Designing a minibinder against a Faecalibaculum PNPLA domain-containing protein

The target was a PNPLA domain-containing protein from Faecalibaculum, possibly a single domain of it: MQAAFAAGVLACLQDEHISFDLCYGVSAGAANLVNFLTGDMEASRSFYLDPEARKKVFSFSNFITKGSYVDFDRIYNDSEKLTKALDADSSLTVVATNAFTGDPAYFTKRMLEKHGLEILKASSSLPPACPPHLVGNIPYLDGGIADLVPVKKALEQGADKIVVLSTYPLQEEADLEKFYSAALLFDWKYPGAAKALRENVIRYNEAVALVRQLEAEGKLLSIYADDDHGVQALSRGTAGVQELWDQGYEKGKLVRDFLGADSRHSWWRRLLPFIPPKPPISPIQNDQQS

The starting design was a 79-residue minibinder: MKRLFKLYFRHGGKRYAFIYDANTDTLLAFDLDDDDGVISDLTDPAVRRLYDNFKRFAAFVKLYNIDEDVEVVLDDEDI

Predicted structure:
């Protein structure tokens, strides 16, 4: 639910008619970008603010009977919207993690046309909440495991100005125990996924360092919330979600000044790594229950 | 106290309970029709599949610090 911040930012960008040459979606961020590229950020708003929609999506019964906490068919069910997003002038890349190798997979227009909503489901398949999701015959996990912040990929694709959307400030992570605990769930069946989970904090810290370097050079704008309003990543409730959305919307106004007066021209813009809210494997911890 | 996760279901004429206490990190499986109560093996493939999913659920609760009580009751047709 923390992705409501980034969705609020994108709603502001939609209202200001700001576009990008390159969009990178990871997990929930890919869903928000499909809505952004189709001019339908109201669909994102309705999802985040309607608690009944989330109660059907996040299900303990579904976890037990089907092995997934998230009922992806209730989120990813509009193939026509995905087709419309792929026909936009902006390119969409969806990031997933190969469960056998641990390598990032970057799914572009051709693969998204071939496999459709299954790639979005794969990108959101965060362990242990979700099992690996097949795209073709290859199992994939959440893209944040291998490449949460695809800034290096964006630079390889010629990005010259980058906007990074996250709920929390990108900070170096030192807590390796959470990643090792999650990795033990996959050691036997998916050794690449287990390796990727163990190395996740290293790759994340390298990406944070690159973000800070590009920010100092004036090439990158990092947008994050000042306050999460008590919103948790997989919360079924709505407490604080409206405030988080509104904060995102207000901060979206920073993007126009960063991109300059010709933001209506996409000719010089090769950006948007979109970062979903970190999964709870991230460095940001909830308060203790004691 | 919160952080108790309970699954009750029926299968093959038997009643089962899986219980995870996140406060003590304790996972137990019960045959509710057996006086001994605690299951030492899970030979039924459907029951084993639910147990394996419940173990992953316990890991999910632990890693994400889920702070609620949950009770789920499943019918045979849900299995």
């Amino acid at each position: 639910m923390q992705a409501a911040f980034a969705a609020g930012v994108l709603a502001c960008l939609q209202d200001e008619h700001i576009s990008f040459d390159l969009c990178y979606g990871v997990s929930a961020g890919a869903a928000n970008l499909v809505n952004f590229l189709t001019g339908d950020m109201e669909a994102s708003r309705s999802f985040y603010l309607d608690p009944e929609a989330r109660k059907k999506v996040f299900s303990f019964s579904n976890f037990i009977t089907k092995g997934s906490y998230v009922d992806f068919d209730r989120i990813y069910n509009d193939s026509e919207k995905l087709t419309k997003a792929l026909d936009a002038d902006s390119s969409l890349t969806v990031v997933a993690t190969n469960a056998f190798t641990g390598d990032p997979a970057y799914f572009t227009k051709r693969m998204l046309e071939k496999h459709g909503l299954e790639i979005l489901k794969a990108s959101s398949s965060l362990p242990p909440a979700c099992p690996p999701h097949l795209v073709g015959n290859i199992p994939y996990l959440d893209g944040g495991i291998a490449d949460l912040v695809p800034v290096k990929k964006a630079l390889e694709q010629g990005a010259d100005k980058i906007v990074v959307l996250s709920t929390y400030p990108l900070q170096e992570e030192a807590d390796l125990e959470k990643f090792y605990s999650a990795a033990l769930l996959f050691d036997w069946k998916y050794p690449g996924a287990a390796k990727a989970l163990r190395e996740n904090v290293i790759r994340y810290n390298e990406a944070v360092a690159l973000v800070r370097q590009l920010e100092a050079e004036g090439k990158l704008l990092s947008i994050y919330a000042d306050d999460d309003h008590g919103v948790q990543a997989l919360s079924r409730g709505t407490a604080g979600v409206q405030e988080l959305w509104d904060q995102g919307y207000e901060k979206g106004k920073l993007v126009r000044d960063f991109l300059g007066a010709d933001s209506r021209h996409s000719w010089w813009r090769r950006l948007l790594p979109f970062i979903p809210p970190k999964p709870p494997i991230s460095p940001i911890q909830n308060d203790q229950q004691s | 106290m919160k952080r108790l996760f309970k699954l009750y279901f029926r299968h093959g004429g038997k009643r089962y309970a899986f219980i995870y206490d996140a406060n003590t990190d304790t996972l137990l499986a019960f045959d509710l029709d057996d006086d001994d109560g605690v299951i030492s093996d899970l030979t039924d493939p459907a029951v084993r599949r639910l147990y394996d999913n419940f173990k992953r659920f316990a890991a999910f609760v632990k890693l994400y610090n889920i702070d609620e009580d949950v009770e789920v009751v499943l019918d045979d047709e849900d299995i």

Every structure and binding effect described here was computed, and none was measured.

The binder rested on the target mainly through its first helix. Binder L50, N53 and F54 gathered around target I64, joined by L7 from the first strand. Further along the helix, binder R56, F57 and F60 met target F63, and binder L63 reached target P128. On the fourth strand, binder V70 and V72 lay against target F60 (both chains had a phenylalanine at position 60). This design was the first baseline, the best design so far, against which a new substitution was judged.

Round 1. Relative to the baseline, binder F60K was predicted to bind far worse. The phenylalanine had sat among target F63, Y69, A129 and L234, whereas the lysine variant could not be placed reliably on the target. A charged amine is costly to remove from water, and this largely nonpolar pocket probably offered little in return.

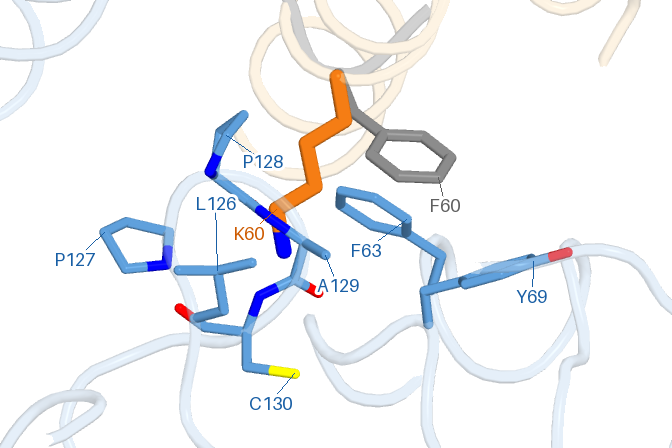
F60K, with the variant laid onto the earlier design's pose, showing the old side chain in gray, the new in orange, and target residues including F63, Y69 and A129 in blue. The close-ups each come from a single predicted structure, whose polar contacts are dashed; the description keeps to bonds found in a majority of the models.

Round 2. Introducing R56K into the binder decreased its predicted affinity. The helix arginine had leaned on target F63 and hydrogen-bonded to the backbone of target G67 and P128. The variant's placement was uncertain, but since lysine keeps the positive charge, the loss suggested a need for arginine's reach and its several hydrogen-bond donors.

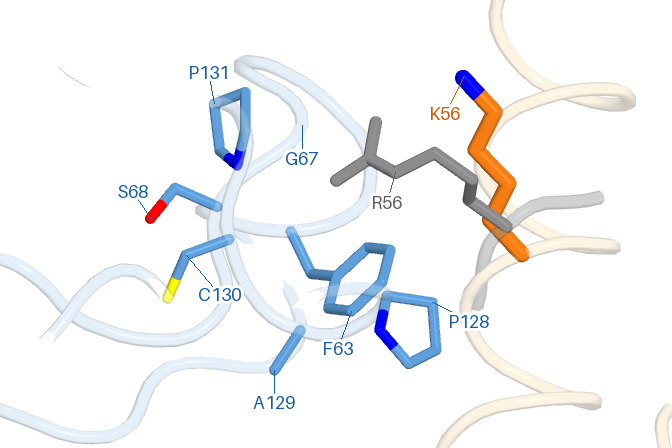
R56K beside target F63, G67 and P128.

Round 3. Modelled binding with R56V worsened. No dependable arrangement of the complex emerged. Valine's short side chain cannot make arginine's hydrogen bonds to the target backbone, and its branching suits a helix poorly, so either could have contributed.

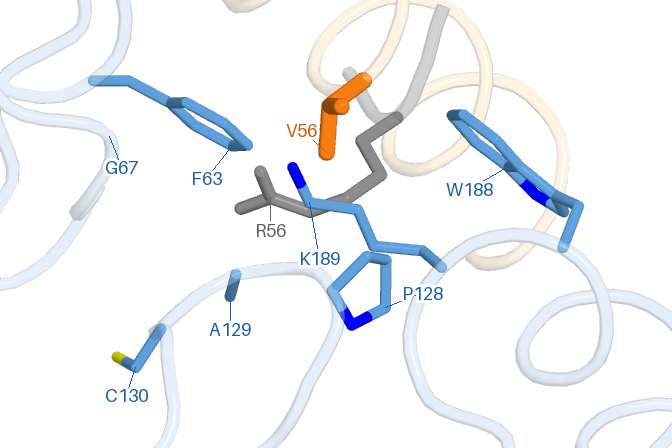
R56V with target F63, G67, P128 and A129.

Round 4. Compared with the baseline, V70I was expected to bind about the same. Both side chains touched target F60 from the fourth strand. The extra carbon found no new partner, and valine was retained.

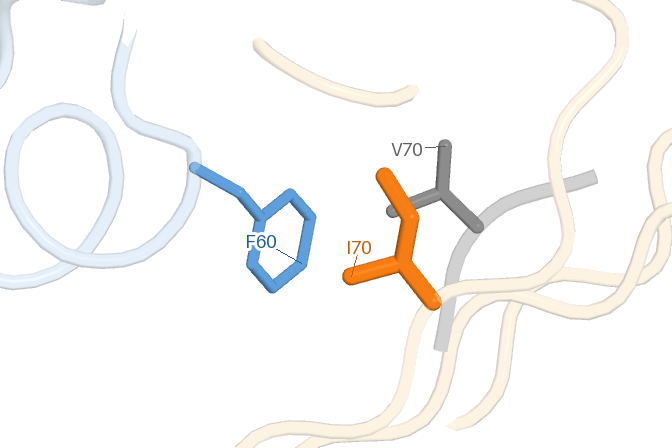
V70I next to target F60.

Round 5. Putting R56Y into the binder sharply decreased its computed affinity. This variant also lacked a trustworthy placement. Tyrosine's rigid ring and single hydroxyl presumably could not bridge target G67 and P128 as arginine had, and its bulk may have added a further penalty.

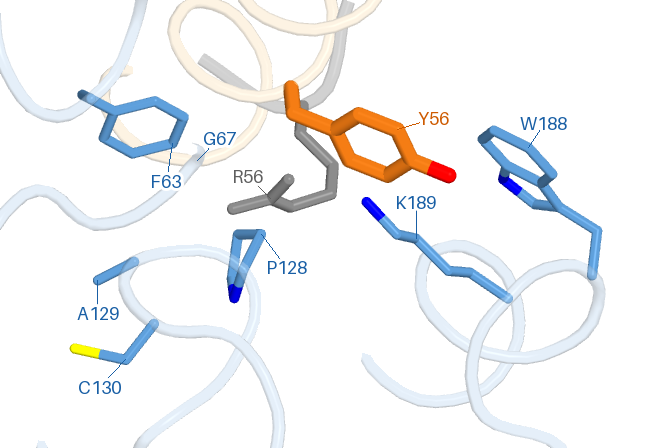
R56Y near target F63, G67 and P128.

Round 6. Predicted binding with N65T weakened. This binder loop asparagine had made no consistent contact with the target, and the variant's position was unresolved, so the contacts did not explain the result.

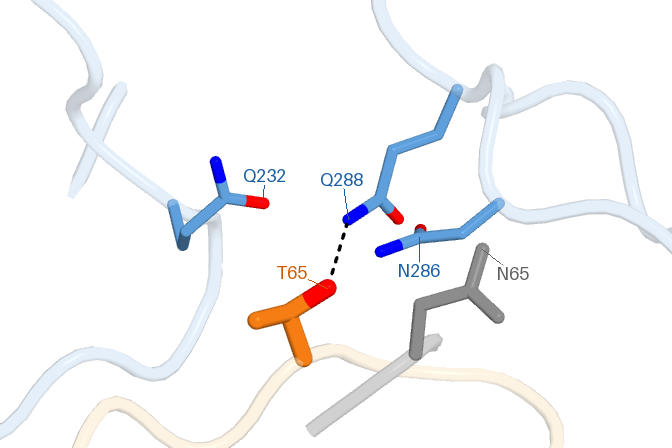
N65T with target Q232, N286 and Q288.

Round 7. Against the baseline, V70E was predicted to bind better, and it was carried forward. Glutamate preserved the strand's contact with target F60 and added a salt bridge to target R236. Because isoleucine had offered the same packing partner without benefit, the charge pair was the likely source of the gain.

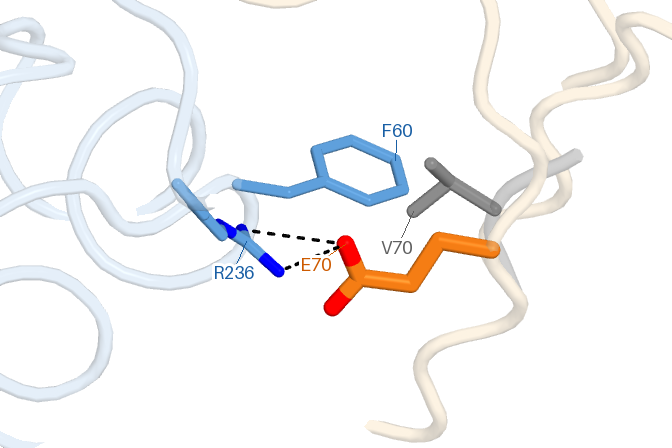
V70E with target F60 and R236.

Round 8. Introducing F5Q into the binder lowered its modelled affinity. In the baseline, this first-strand phenylalanine lay against target F60, which glutamine only grazed. A flexible polar amide was probably a poor replacement for contact between two aromatic rings.

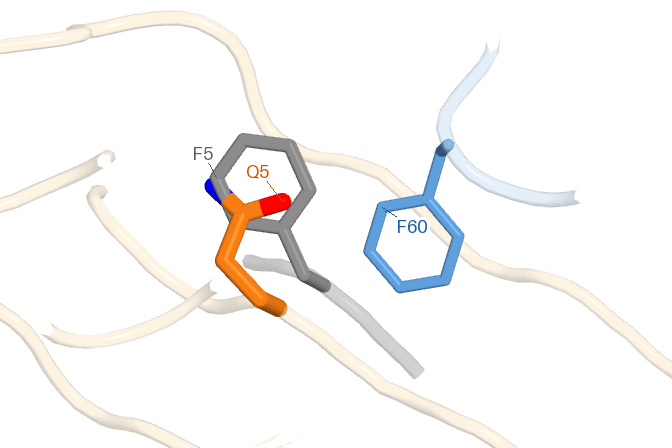
F5Q beside target F60.

Round 9. Computed binding with A59L improved, and the substitution joined V70E in the baseline. The helix alanine had only brushed target P128, while leucine settled against both P128 and L185. Elsewhere, binder R56 gained contact with target L185, and binder E68 formed a salt bridge with target R236. The larger side chain seemed to fill spare nonpolar space, though these other contacts may also have helped.

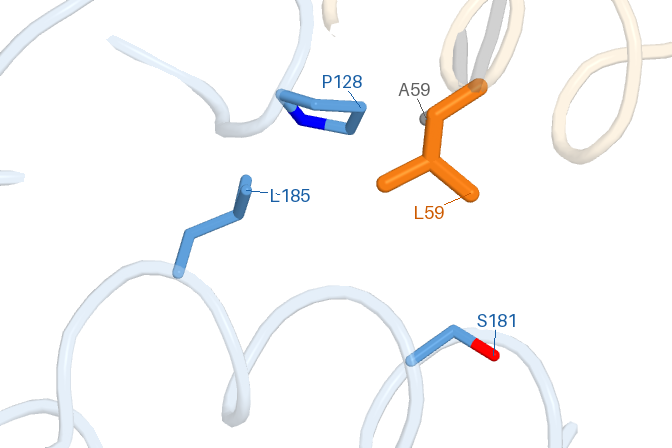
A59L with target P128, S181 and L185.

Round 10. Relative to the baseline, Y64N was expected to bind worse. In that baseline, the tyrosine at the end of the binder helix contacted target L126 and K178 and hydrogen-bonded to the backbone of target P127. Asparagine merely skimmed target Q232. Although it can form hydrogen bonds, it was apparently too short to reach the same partners.

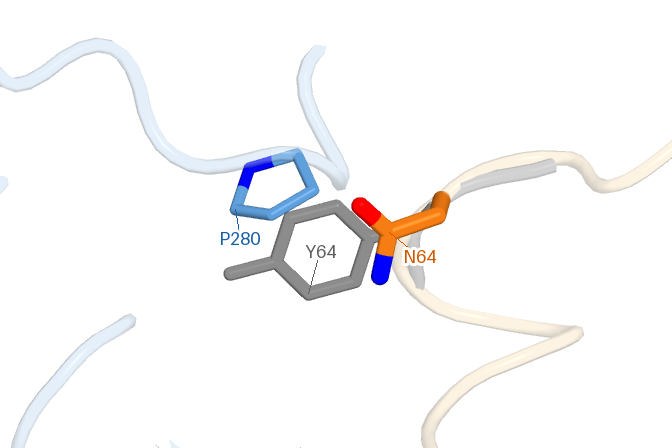
Y64N near target P280, with the old binder laid onto the new pose.

Round 11. Introducing L7V into the binder greatly increased its predicted affinity, and it was kept. Leucine had touched target I64, whereas valine touched both I64 and target F60. Binder D78 also gained contact with target T65, while binder V72 lost target S61. Valine favors strands and may have let the sheet seat better, although these modest contact changes did not fully explain so large a gain.

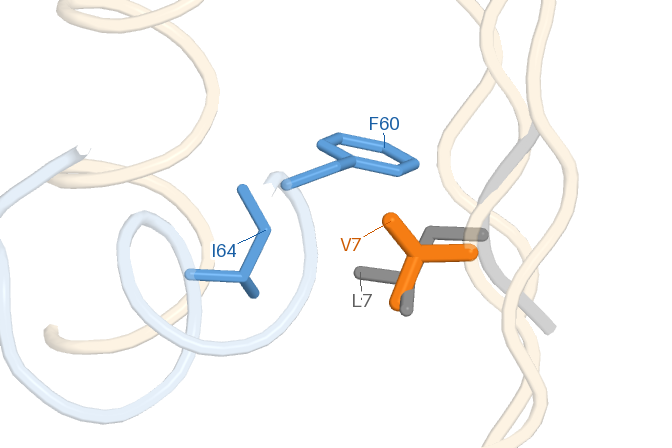
L7V beside target F60 and I64.

Round 12. Modelled binding with L74Q worsened greatly. Glutamine kept this binder loop's contact with target T65 and added a hydrogen bond to target S61. Binder V72 regained target S61, and binder D78 lost target T65. A new hydrogen bond may not repay the cost of taking a polar group out of water, but the size of the drop was not evident from the contacts.

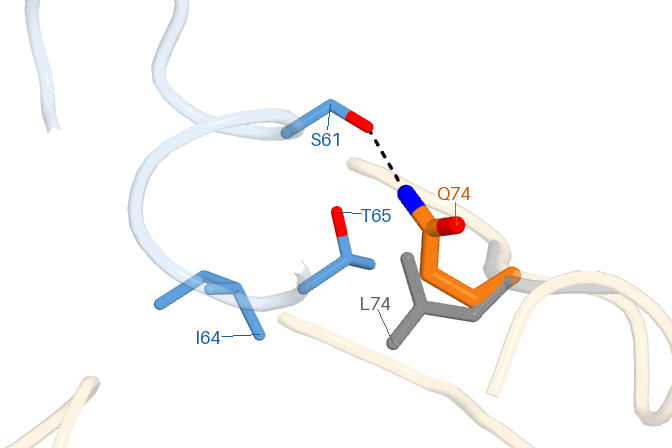
L74Q with target S61, I64 and T65.

Round 13. Compared with the baseline, binder L63F was predicted to bind worse. Leucine had fitted against target P128, K178 and S181. Phenylalanine kept K178 but traded the others for target F179 and A182. Binder R56 and L59 both lost target P128, and R56 also lost target L185, suggesting that the larger ring nudged this stretch of helix away from the target loop.

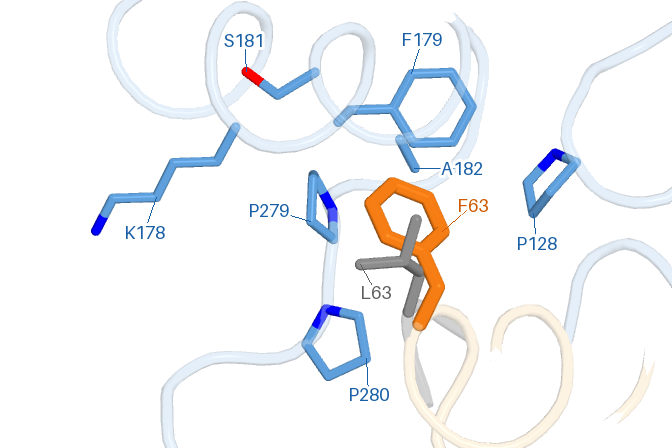
L63F among target P128, K178, F179, S181 and A182.

Round 14. Placing F60M in the binder left its computed affinity about unchanged, so phenylalanine stayed. Methionine met the same target residues, F63, Y69, A129 and L234. Binder N53, Y64 and L74 picked up target F63, L234 and S61, respectively, while binder R56 lost its packing against target P128. Taken with F60K, this implied that the pocket needed nonpolar bulk more than an aromatic ring.

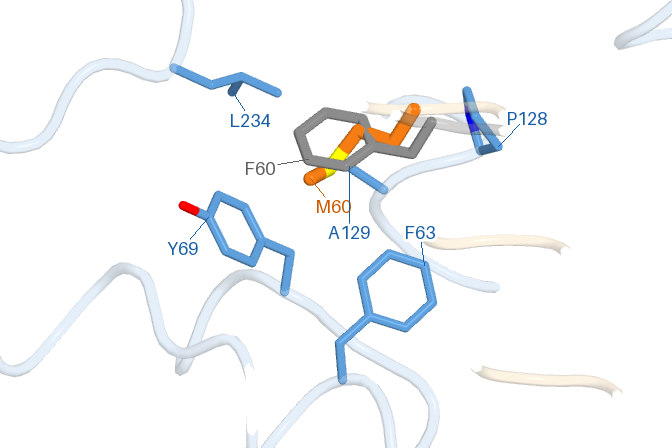
F60M with target F63, Y69, A129 and L234.

Round 15. Predicted binding with Y64M declined. Methionine touched target P128 in place of L126 and K178. Binder F57 gained target I64 and binder F60 gained target P128, but binder R56 lost its hydrogen bond to the P128 backbone and its packing against target P128 and L185. As with asparagine, giving up tyrosine's contacts probably mattered, here along with the disturbance to R56.

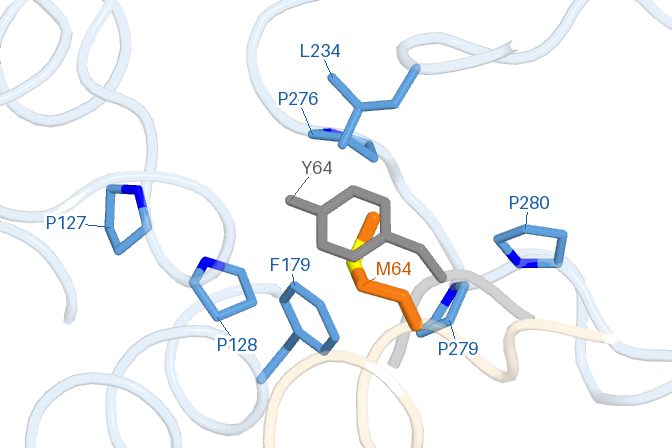
Y64M near target P127, P128, F179 and L234.

The best design overall carried L7V+A59L+V70E, had a confidently modelled interface, and was predicted to bind far better than the start: MKRLFKVYFRHGGKRYAFIYDANTDTLLAFDLDDDDGVISDLTDPAVRRLYDNFKRFALFVKLYNIDEDEEVVLDDEDI

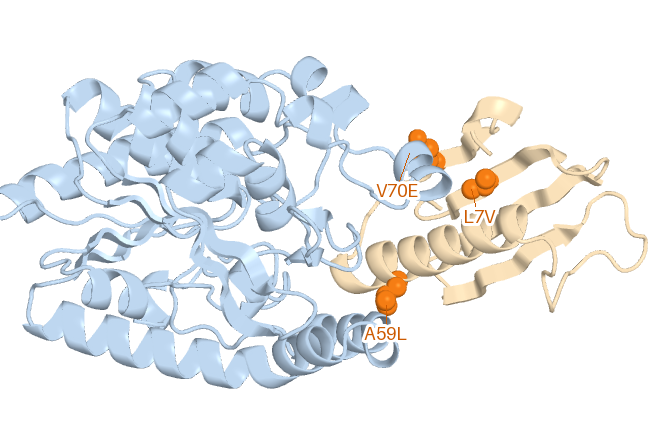
The whole final complex, with the target in pale blue, the binder in pale orange, and side chains that differ from the start as orange spheres.

The predictions favored a binder that covered target F60, F63 and I64 with nonpolar side chains, including binder L50, F54 and F57, which were never varied. On the strand side, they preferred phenylalanine at binder position 5, a compact valine at 7 and leucine in the loop at 74, with glutamate at 70 to pair with target R236. Along the binder helix, they favored arginine at 56 to bond with the backbone of target G67 and P128, leucines at 59 and 63 around target P128, phenylalanine or methionine at 60, and tyrosine at 64.

The predictions argued against lysine at binder position 60, glutamine at 5 or 74, a bulkier ring at 63, and every replacement tried for binder R56, Y64 or N65. The substitutions they rewarded kept the position's existing target partner and added another.